# Fitting a minibinder to a HEPN domain protein

The surface that this minibinder covered on the Cthe-2314-like HEPN domain-containing protein from Nitrobacteraceae ran across helices and loops, mixing hydrophobic side chains with histidines and arginines. All structures and binding outcomes here were predicted from models of the complex rather than measured.

Target sequence: MTVAGNPEWKDACAVIGEIALLYTALDHQVNHIVIEVMSLAPSPLLEPVVATLDTRQKIEMLKAHAKHIRQKDWKKAVQTHADRMERIARIRNAACHTPLVPKSKGGFEFAPAAASKLLKSITIIDREKYTSDRLTLEQVREAIPVAEKTLGGGENILDNFRKLRTEMARRKLISAK

Starting binder, 63 residues in three helices: METIKEILKKMAELTRLIRKLLAEGDPSNREKIYSLFYKLRELNFKLKSSEEFQEIFDTIEKQ

The two are predicted to dock like this:
């Protein structure tokens, strides 16, 4: 089967590609957010350590830090960001690991989940629920503006914690470098 | 009770130790590096939750 020049294939690729690129930007950004939330004097050597953590570990770090932030607005901003990243990560992961197959009437849809994972989870498996929980291209499309907004929210968090670091340096509590 | 200056001094020491271990390039240091990184996280929890640190947050939000 050829998909070259098919506008519905190009549309599906554009949707999946956009969420994947936005997720990559979010995952890169969260490395810096963790560093700023955890450290008041950023070190280039801390970035390699944070970058080796998987996204779930980084989200958990943000949630843990939010519990200890006493300022209400900053606490809520960090918690909200972690929650949004978690949702976007799940959608991107599903979209990037579920094949697209042609529909009988034209267009493309995500295939059902792989049977091998179903067989490995036999004790908890609800076969009809499993097959009815299909990912849709519309769900991925709807996540794109959420991911864009989340990226902007992440920049606001970075700006605020950088102001905090600058104030700490002004008070001579940390090095200006 | 530790002051934020004392906590920050400990955090800087842990950061310097992590830097030293990374520069050695020895893969066997990986678990130690992560252990020190999680100690840094715990100190940061203590820092962020302190009353003294809350005043700094308030100053930034009011200005």
């Amino acid at each position: 089967m050829t998909v070259a020049g098919n506008p519905e294939w190009k549309d599906a690729c554009a949707v999946i590609g956009e969420i994947a690129l936005l997720y990559t930007a979010l995952d890169h950004q969260v490395n810096h957010i963790v560093i700023e939330v955890m450290s008041l004097a950023p070190s280039p050597l801390l970035e390699p350590v944070v970058a080796t953590l998987d996204t779930r570990q980084k989200i958990e770090m943000l949630k843990a830090h939010a519990k200890h932030i006493r300022q209400k607005d900053w606490k809520k901003a960090v918690q909200t960001h972690a929650d949004r990243m978690e949702r976007i990560a799940r959608i991107r992961n599903a979209a990037c690991h579920t094949p697209l197959v042609p529909k009988s009437k034209g267009g493309f849809e995500f295939a059902p989940a792989a049977a091998s994972k179903l067989l490995k989870s036999i004790t908890i498996i609800d076969r009809e629920k499993y097959t009815s929980d299909r990912l849709t291209l519309e769900q991925v499309r709807e996540a794109i503006p959420v991911a864009e907004k989340t990226l902007g929210g992440g920049e606001n968090i970075l700006d605020n914690f950088r102001k905090l670091r600058t104030e700490m340096a002004r008070r001579k509590l940390i090095s200006a470098k | 009770m530790e002051t934020i200056k004392e906590i920050l001094k400990k955090m800087a020491e842990l950061t310097r130790l992590i830097r030293k271990l990374l520069a050695e390039g020895d893969p066997s240091n990986r678990e130690k590096i992560y252990s020190l990184f999680y100690k840094l996280r715990e100190l940061n929890f203590k820092l962020k939750s302190s009353e003294e640190f809350q005043e700094i947050f308030d100053t930034i939000e009011k200005q």

Each variant was built from and compared with the incumbent, the best design so far. Its swaps, always in the binder, were carried forward only if predicted binding improved.

## 1. p.Gln54Lys

For p.Gln54Lys, the prediction was greatly weakened binding. On binder helix 3, Gln54 had rested against target Arg70 and hydrogen-bonded to the Gln71 backbone. The variant could not be placed reliably, so repulsion between lysine and Arg70 remained a conjecture.

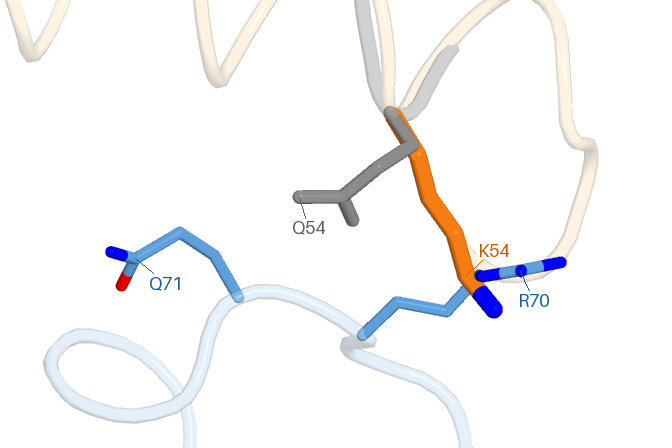
Swap p.Gln54Lys overlaid on the earlier pose, with the old side chain gray, the new one orange, and target Arg70 and Gln71 blue. In every panel, a dashed line is a polar contact in that particular model; the text follows the consensus of the predictions, so the two can differ.

## 2. p.Lys48Glu

Carrying p.Lys48Glu, the binder was impaired in predicted binding. This helix 2 position still touched target His68 but exchanged a hydrogen bond to the Val37 backbone for one to His65. A likely cost was that glutamate, unlike lysine, cannot donate to a backbone carbonyl.

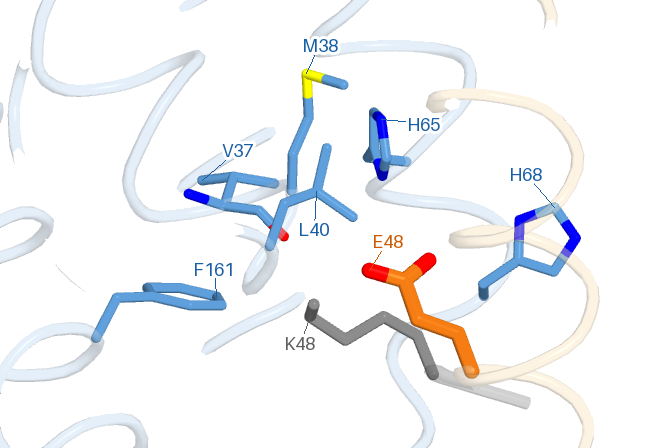
Swap p.Lys48Glu with target Val37, His65 and His68.

## 3. p.Tyr34Val

As a result of p.Tyr34Val, computed affinity decreased. From helix 2, tyrosine had lain against target Val49 and hydrogen-bonded to Thr52. Valine, shorter and lacking a hydroxyl, kept neither contact.

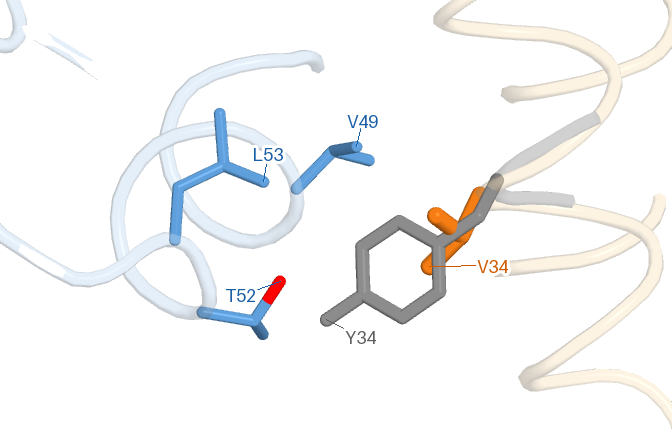
Swap p.Tyr34Val with target Val49, Thr52 and Leu53.

## 4. p.Phe45Leu and p.Glu55Lys

The verdict on p.Phe45Leu with p.Glu55Lys was far poorer predicted binding. Binder Phe45 had covered target Ala64, His65 and His68, while binder Glu55 had formed a salt bridge with target Arg171. No dependable pose emerged, and either the lost ring or the reversed charge could have been responsible.

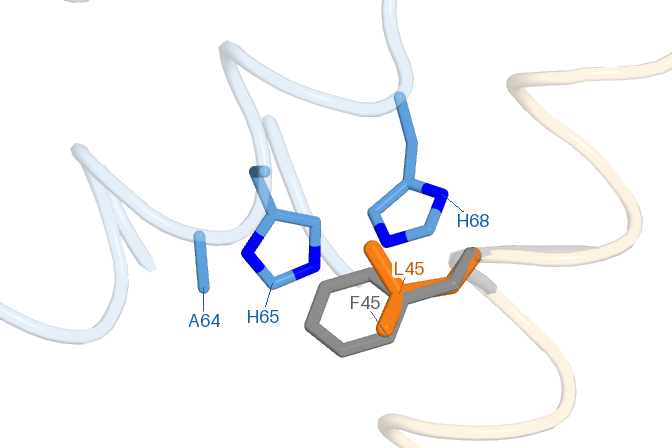
Swap p.Phe45Leu overlaid on the earlier pose, with target Ala64, His65 and His68.

## 5. p.Lys48Tyr

With p.Lys48Tyr on the binder, modelled affinity increased greatly, and this variant became the incumbent. Tyrosine kept the hydrogen bond to the target's Val37 backbone and extended the packing from His68 to His65 and Ile69. It probably suited the site by combining a donor with a broad ring. On helix 3, binder Phe57 gained contact with target Phe161, although binder Glu55 lost its salt bridge.

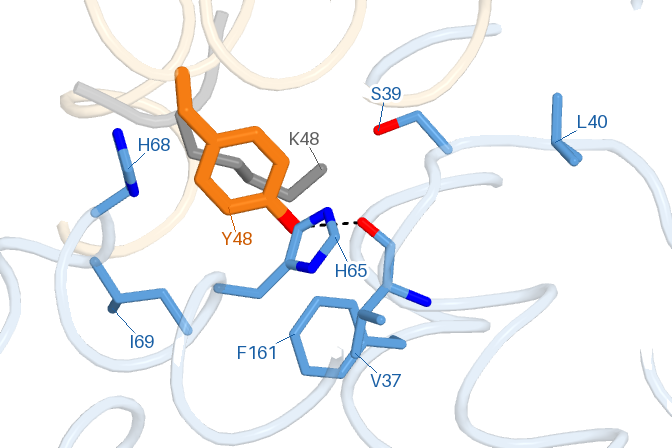
Swap p.Lys48Tyr with target Val37, His65, His68 and Ile69.

## 6. p.Asp58Lys

Relative to the new incumbent, p.Asp58Lys made a poorer predicted binder. Asp58 on helix 3 had formed a salt bridge with target Arg70, whereas lysine only grazed Gln71. The arginine apparently preferred an acidic neighbor.

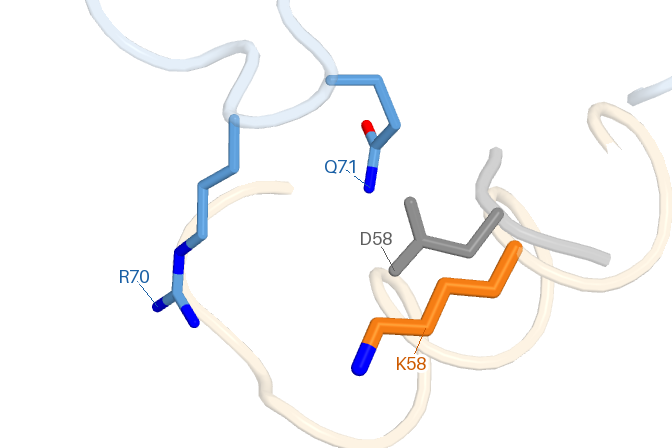
Swap p.Asp58Lys with target Arg70 and Gln71.

## 7. p.Glu51Leu and p.Asp58Ser

For p.Glu51Leu with p.Asp58Ser, the prediction was weakened binding. Both helix 3 acids had paired with target Arg70, and neither replacement made a lasting contact. This again suggested that charge pairing mattered, without showing each acid's share.

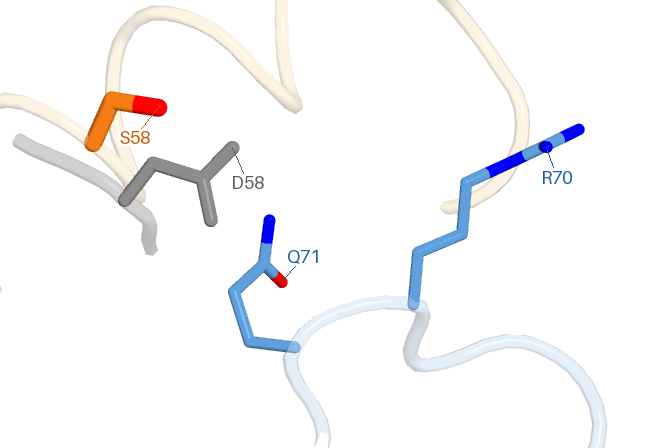
Swap p.Asp58Ser with target Arg70 and Gln71.

## 8. p.Lys62Phe

Carrying p.Lys62Phe, the binder was essentially unchanged in predicted binding. Near the binder's C terminus, lysine had lacked a steady partner, while phenylalanine reached target Trp74, Ala77, Ile157 and Asn160. Lost packing elsewhere, including binder Phe53 against target Leu164, may have offset the gain.

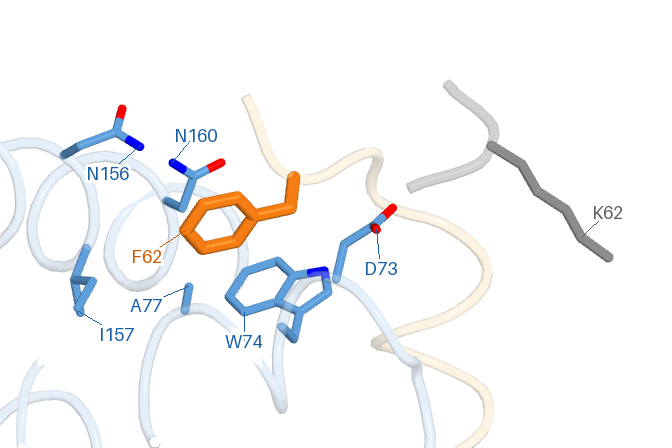
Swap p.Lys62Phe, the old binder overlaid on the new pose, with target Trp74, Ala77, Ile157 and Asn160.

## 9. p.Phe53Met

After p.Phe53Met, computed affinity roughly held. Methionine met target Leu164 and Met168 as phenylalanine had, suggesting that this helix 3 position did not require a ring.

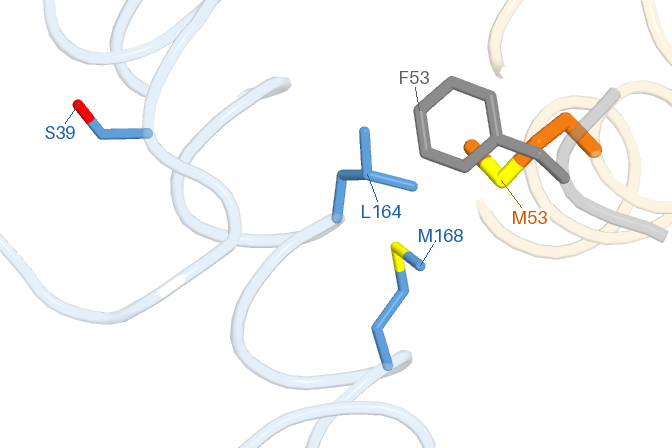
Swap p.Phe53Met with target Leu164 and Met168.

## 10. p.Ile18Asn and p.Asp58Asn

The verdict on p.Ile18Asn with p.Asp58Asn was poorer predicted binding. On helix 1, Ile18 had packed against target Leu46, which polar asparagine scarcely reached. Neutralizing binder Asp58 also removed its salt bridge to target Arg70, so either swap could have contributed.

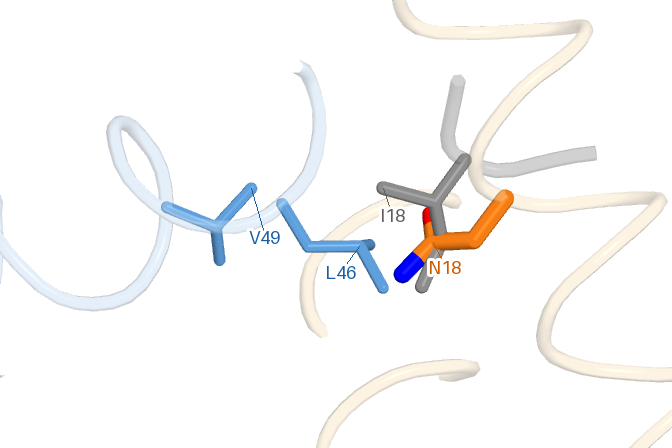
Swap p.Ile18Asn with target Leu46 and Val49.

## 11. p.Phe57Tyr

With p.Phe57Tyr on the binder, modelled affinity fell sharply. Phenylalanine had nestled among target Ile69, Gln71, Trp74, Phe161 and Leu164, but tyrosine retained only Gln71 and Trp74. This largely hydrophobic pocket probably could not accommodate the added hydroxyl.

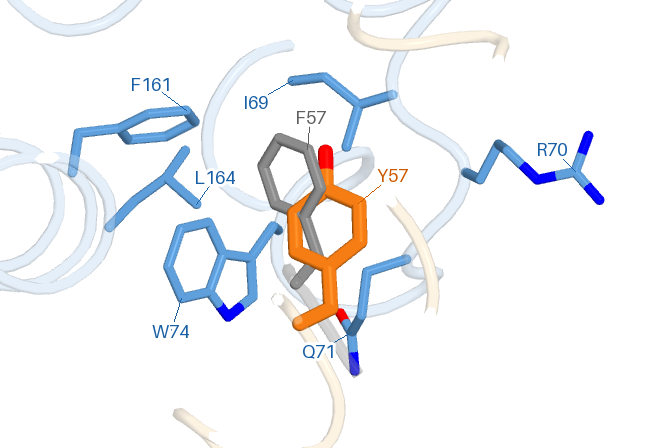
Swap p.Phe57Tyr with target Ile69, Gln71, Trp74, Phe161 and Leu164.

## 12. p.Glu52Val

Relative to the incumbent, p.Glu52Val made a far poorer predicted binder. Glutamate had only brushed target Arg171 and Leu173, and valine still brushed Leu173, so these contacts did not explain the loss. Valine's low helix propensity may have unsettled binder helix 3.

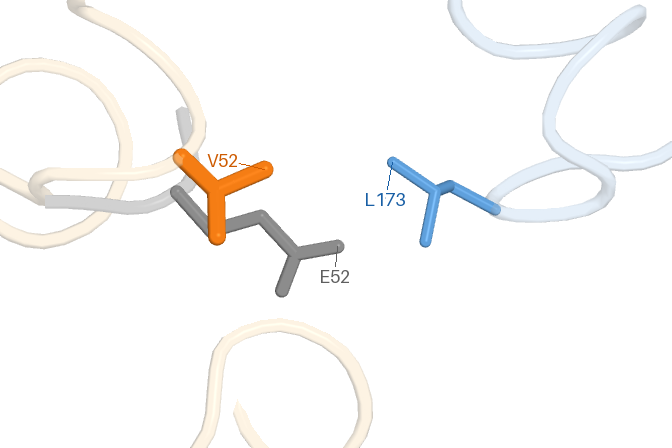
Swap p.Glu52Val with target Leu173.

## 13. p.Gln54Met and p.Thr59Ser

For p.Gln54Met with p.Thr59Ser, the prediction was little change in binding. Methionine gave up glutamine's hydrogen bonds to the target backbone at His68 and Arg70 but lay along Arg70 and Gln71, perhaps compensating through packing. Serine preserved threonine's hydrogen bond to target Arg171.

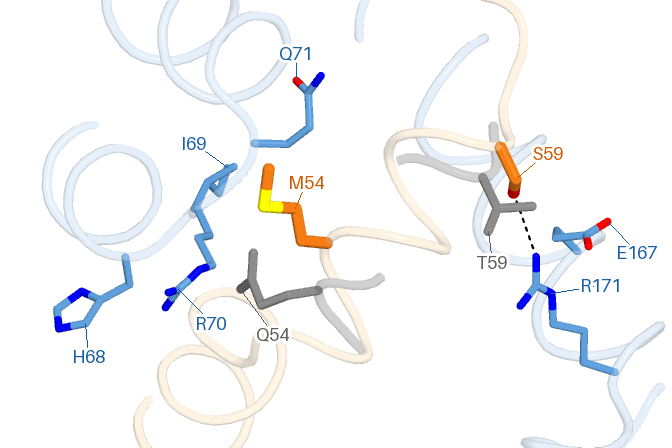
Swaps p.Gln54Met and p.Thr59Ser with target His68, Arg70, Gln71 and Arg171.

## 14. p.Phe37Leu

Carrying p.Phe37Leu, the binder was impaired in predicted binding. From helix 2, phenylalanine had spanned target Met38, Val49, Val50, Leu53 and Met61. Leucine reached only Met38 and was apparently too small for this hydrophobic patch.

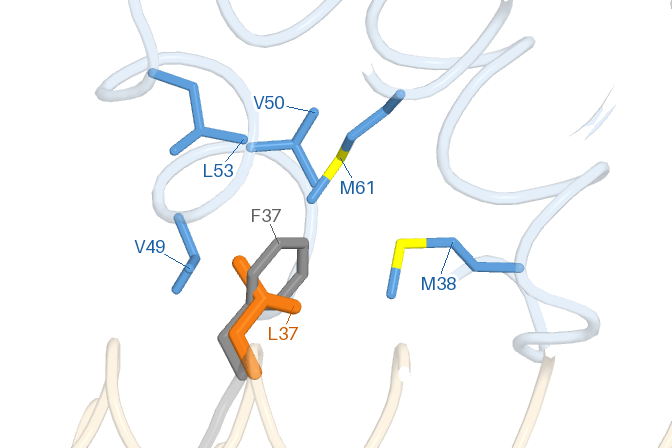
Swap p.Phe37Leu with target Met38, Val49, Val50, Leu53 and Met61.

## 15. p.Phe53Trp and p.Glu61Asp

As a result of p.Phe53Trp and p.Glu61Asp, computed affinity decreased. Tryptophan kept the contacts with target Leu164 and Met168, and aspartate kept those with Gln71 and Trp74 while avoiding the like charge of Asp73. Binder Ile56 lost touch with target Glu167, but the contacts offered no clear explanation.

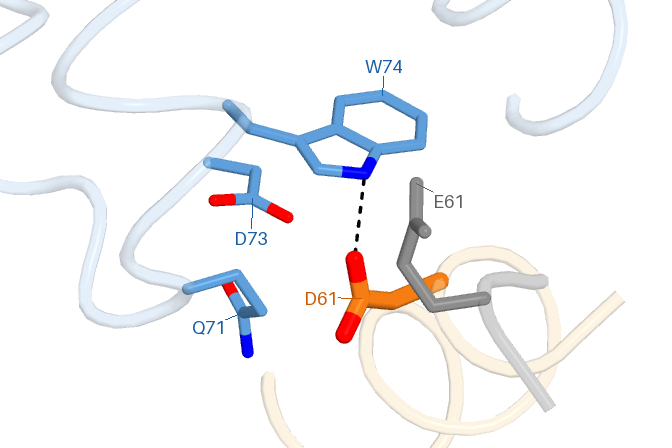
Swap p.Glu61Asp with target Gln71, Asp73 and Trp74.

## 16. p.Asn44Trp and p.Phe57Leu

The verdict on p.Asn44Trp with p.Phe57Leu was poorer predicted binding. On helix 2, tryptophan added packing but forfeited asparagine's hydrogen bonds to target Ser39 and His65. Leucine lost phenylalanine's reach to target Ile69 and Phe161. Either loss could have mattered.

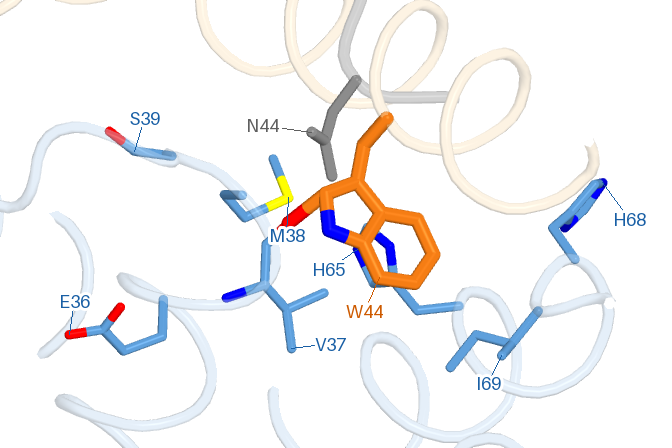
Swap p.Asn44Trp with target Val37, Met38, Ser39 and His65.

## 17. p.Phe37Tyr and p.Glu55Arg

With p.Phe37Tyr and p.Glu55Arg on the binder, modelled affinity decreased. Tyrosine kept most of phenylalanine's packing but lost target Met61, while arginine, like glutamate, merely skimmed target Arg70. The hydroxyl in a hydrophobic patch and the added positive charge were both plausible causes.

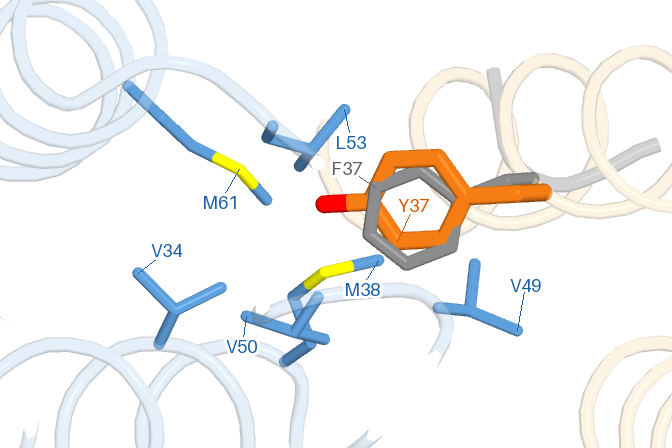
Swap p.Phe37Tyr with target Met38, Val49, Val50, Leu53 and Met61.

## 18. p.Leu22Thr and p.Glu55Tyr

Relative to the incumbent, p.Leu22Thr with p.Glu55Tyr made a better predicted binder, and both swaps were kept. On helix 1, leucine had touched target Val49, whereas threonine packed against Leu45 and hydrogen-bonded to its backbone. Binder Tyr55 found no steady partner where glutamate had skimmed target Arg70. The new hydrogen bond was a plausible contributor, but neither swap was tested alone.

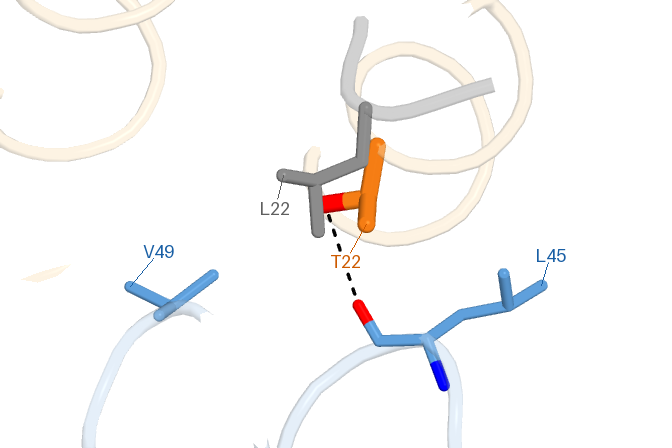
Swap p.Leu22Thr with target Leu45 and Val49.

## The design and its target

The best design carried p.Leu22Thr, p.Lys48Tyr and p.Glu55Tyr, and was predicted to bind far better than the starting binder.

Final sequence: METIKEILKKMAELTRLIRKLTAEGDPSNREKIYSLFYKLRELNFKLYSSEEFQYIFDTIEKQ

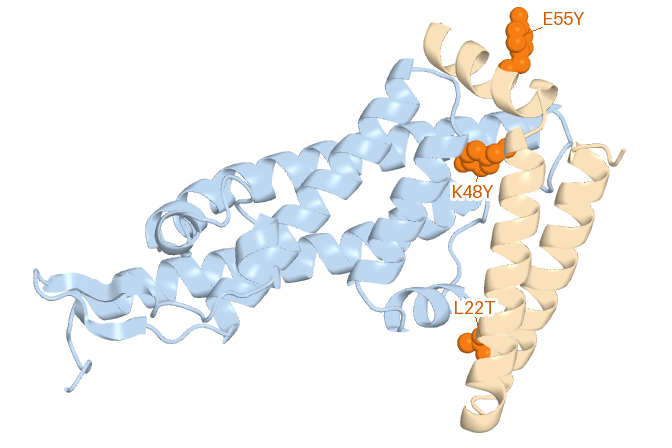
The whole final complex, with the target pale blue, the binder pale orange, and side chains that differ from the start as orange spheres.

The predictions favored aromatic anchors matched to their surroundings. At binder positions 37 and 57, phenylalanine suited the hydrophobic sites, and every variant bearing leucine or tyrosine there fared worse. Tyrosine suited positions 34 and 48, where it could both pack and hydrogen-bond, with Tyr48 giving the largest gain.

Around these anchors, the predictions favored acids at binder positions 51 and 58, facing target Arg70. Support for binder Glu51, as for Ile18, Thr22, Asn44 and Phe45, came only from paired swaps. Methionine was tolerated at binder positions 53 and 54, and extra packing at 62 brought no benefit. The models argued against lysine at 54 or 58, glutamate at 48, and valine at 34 or 52.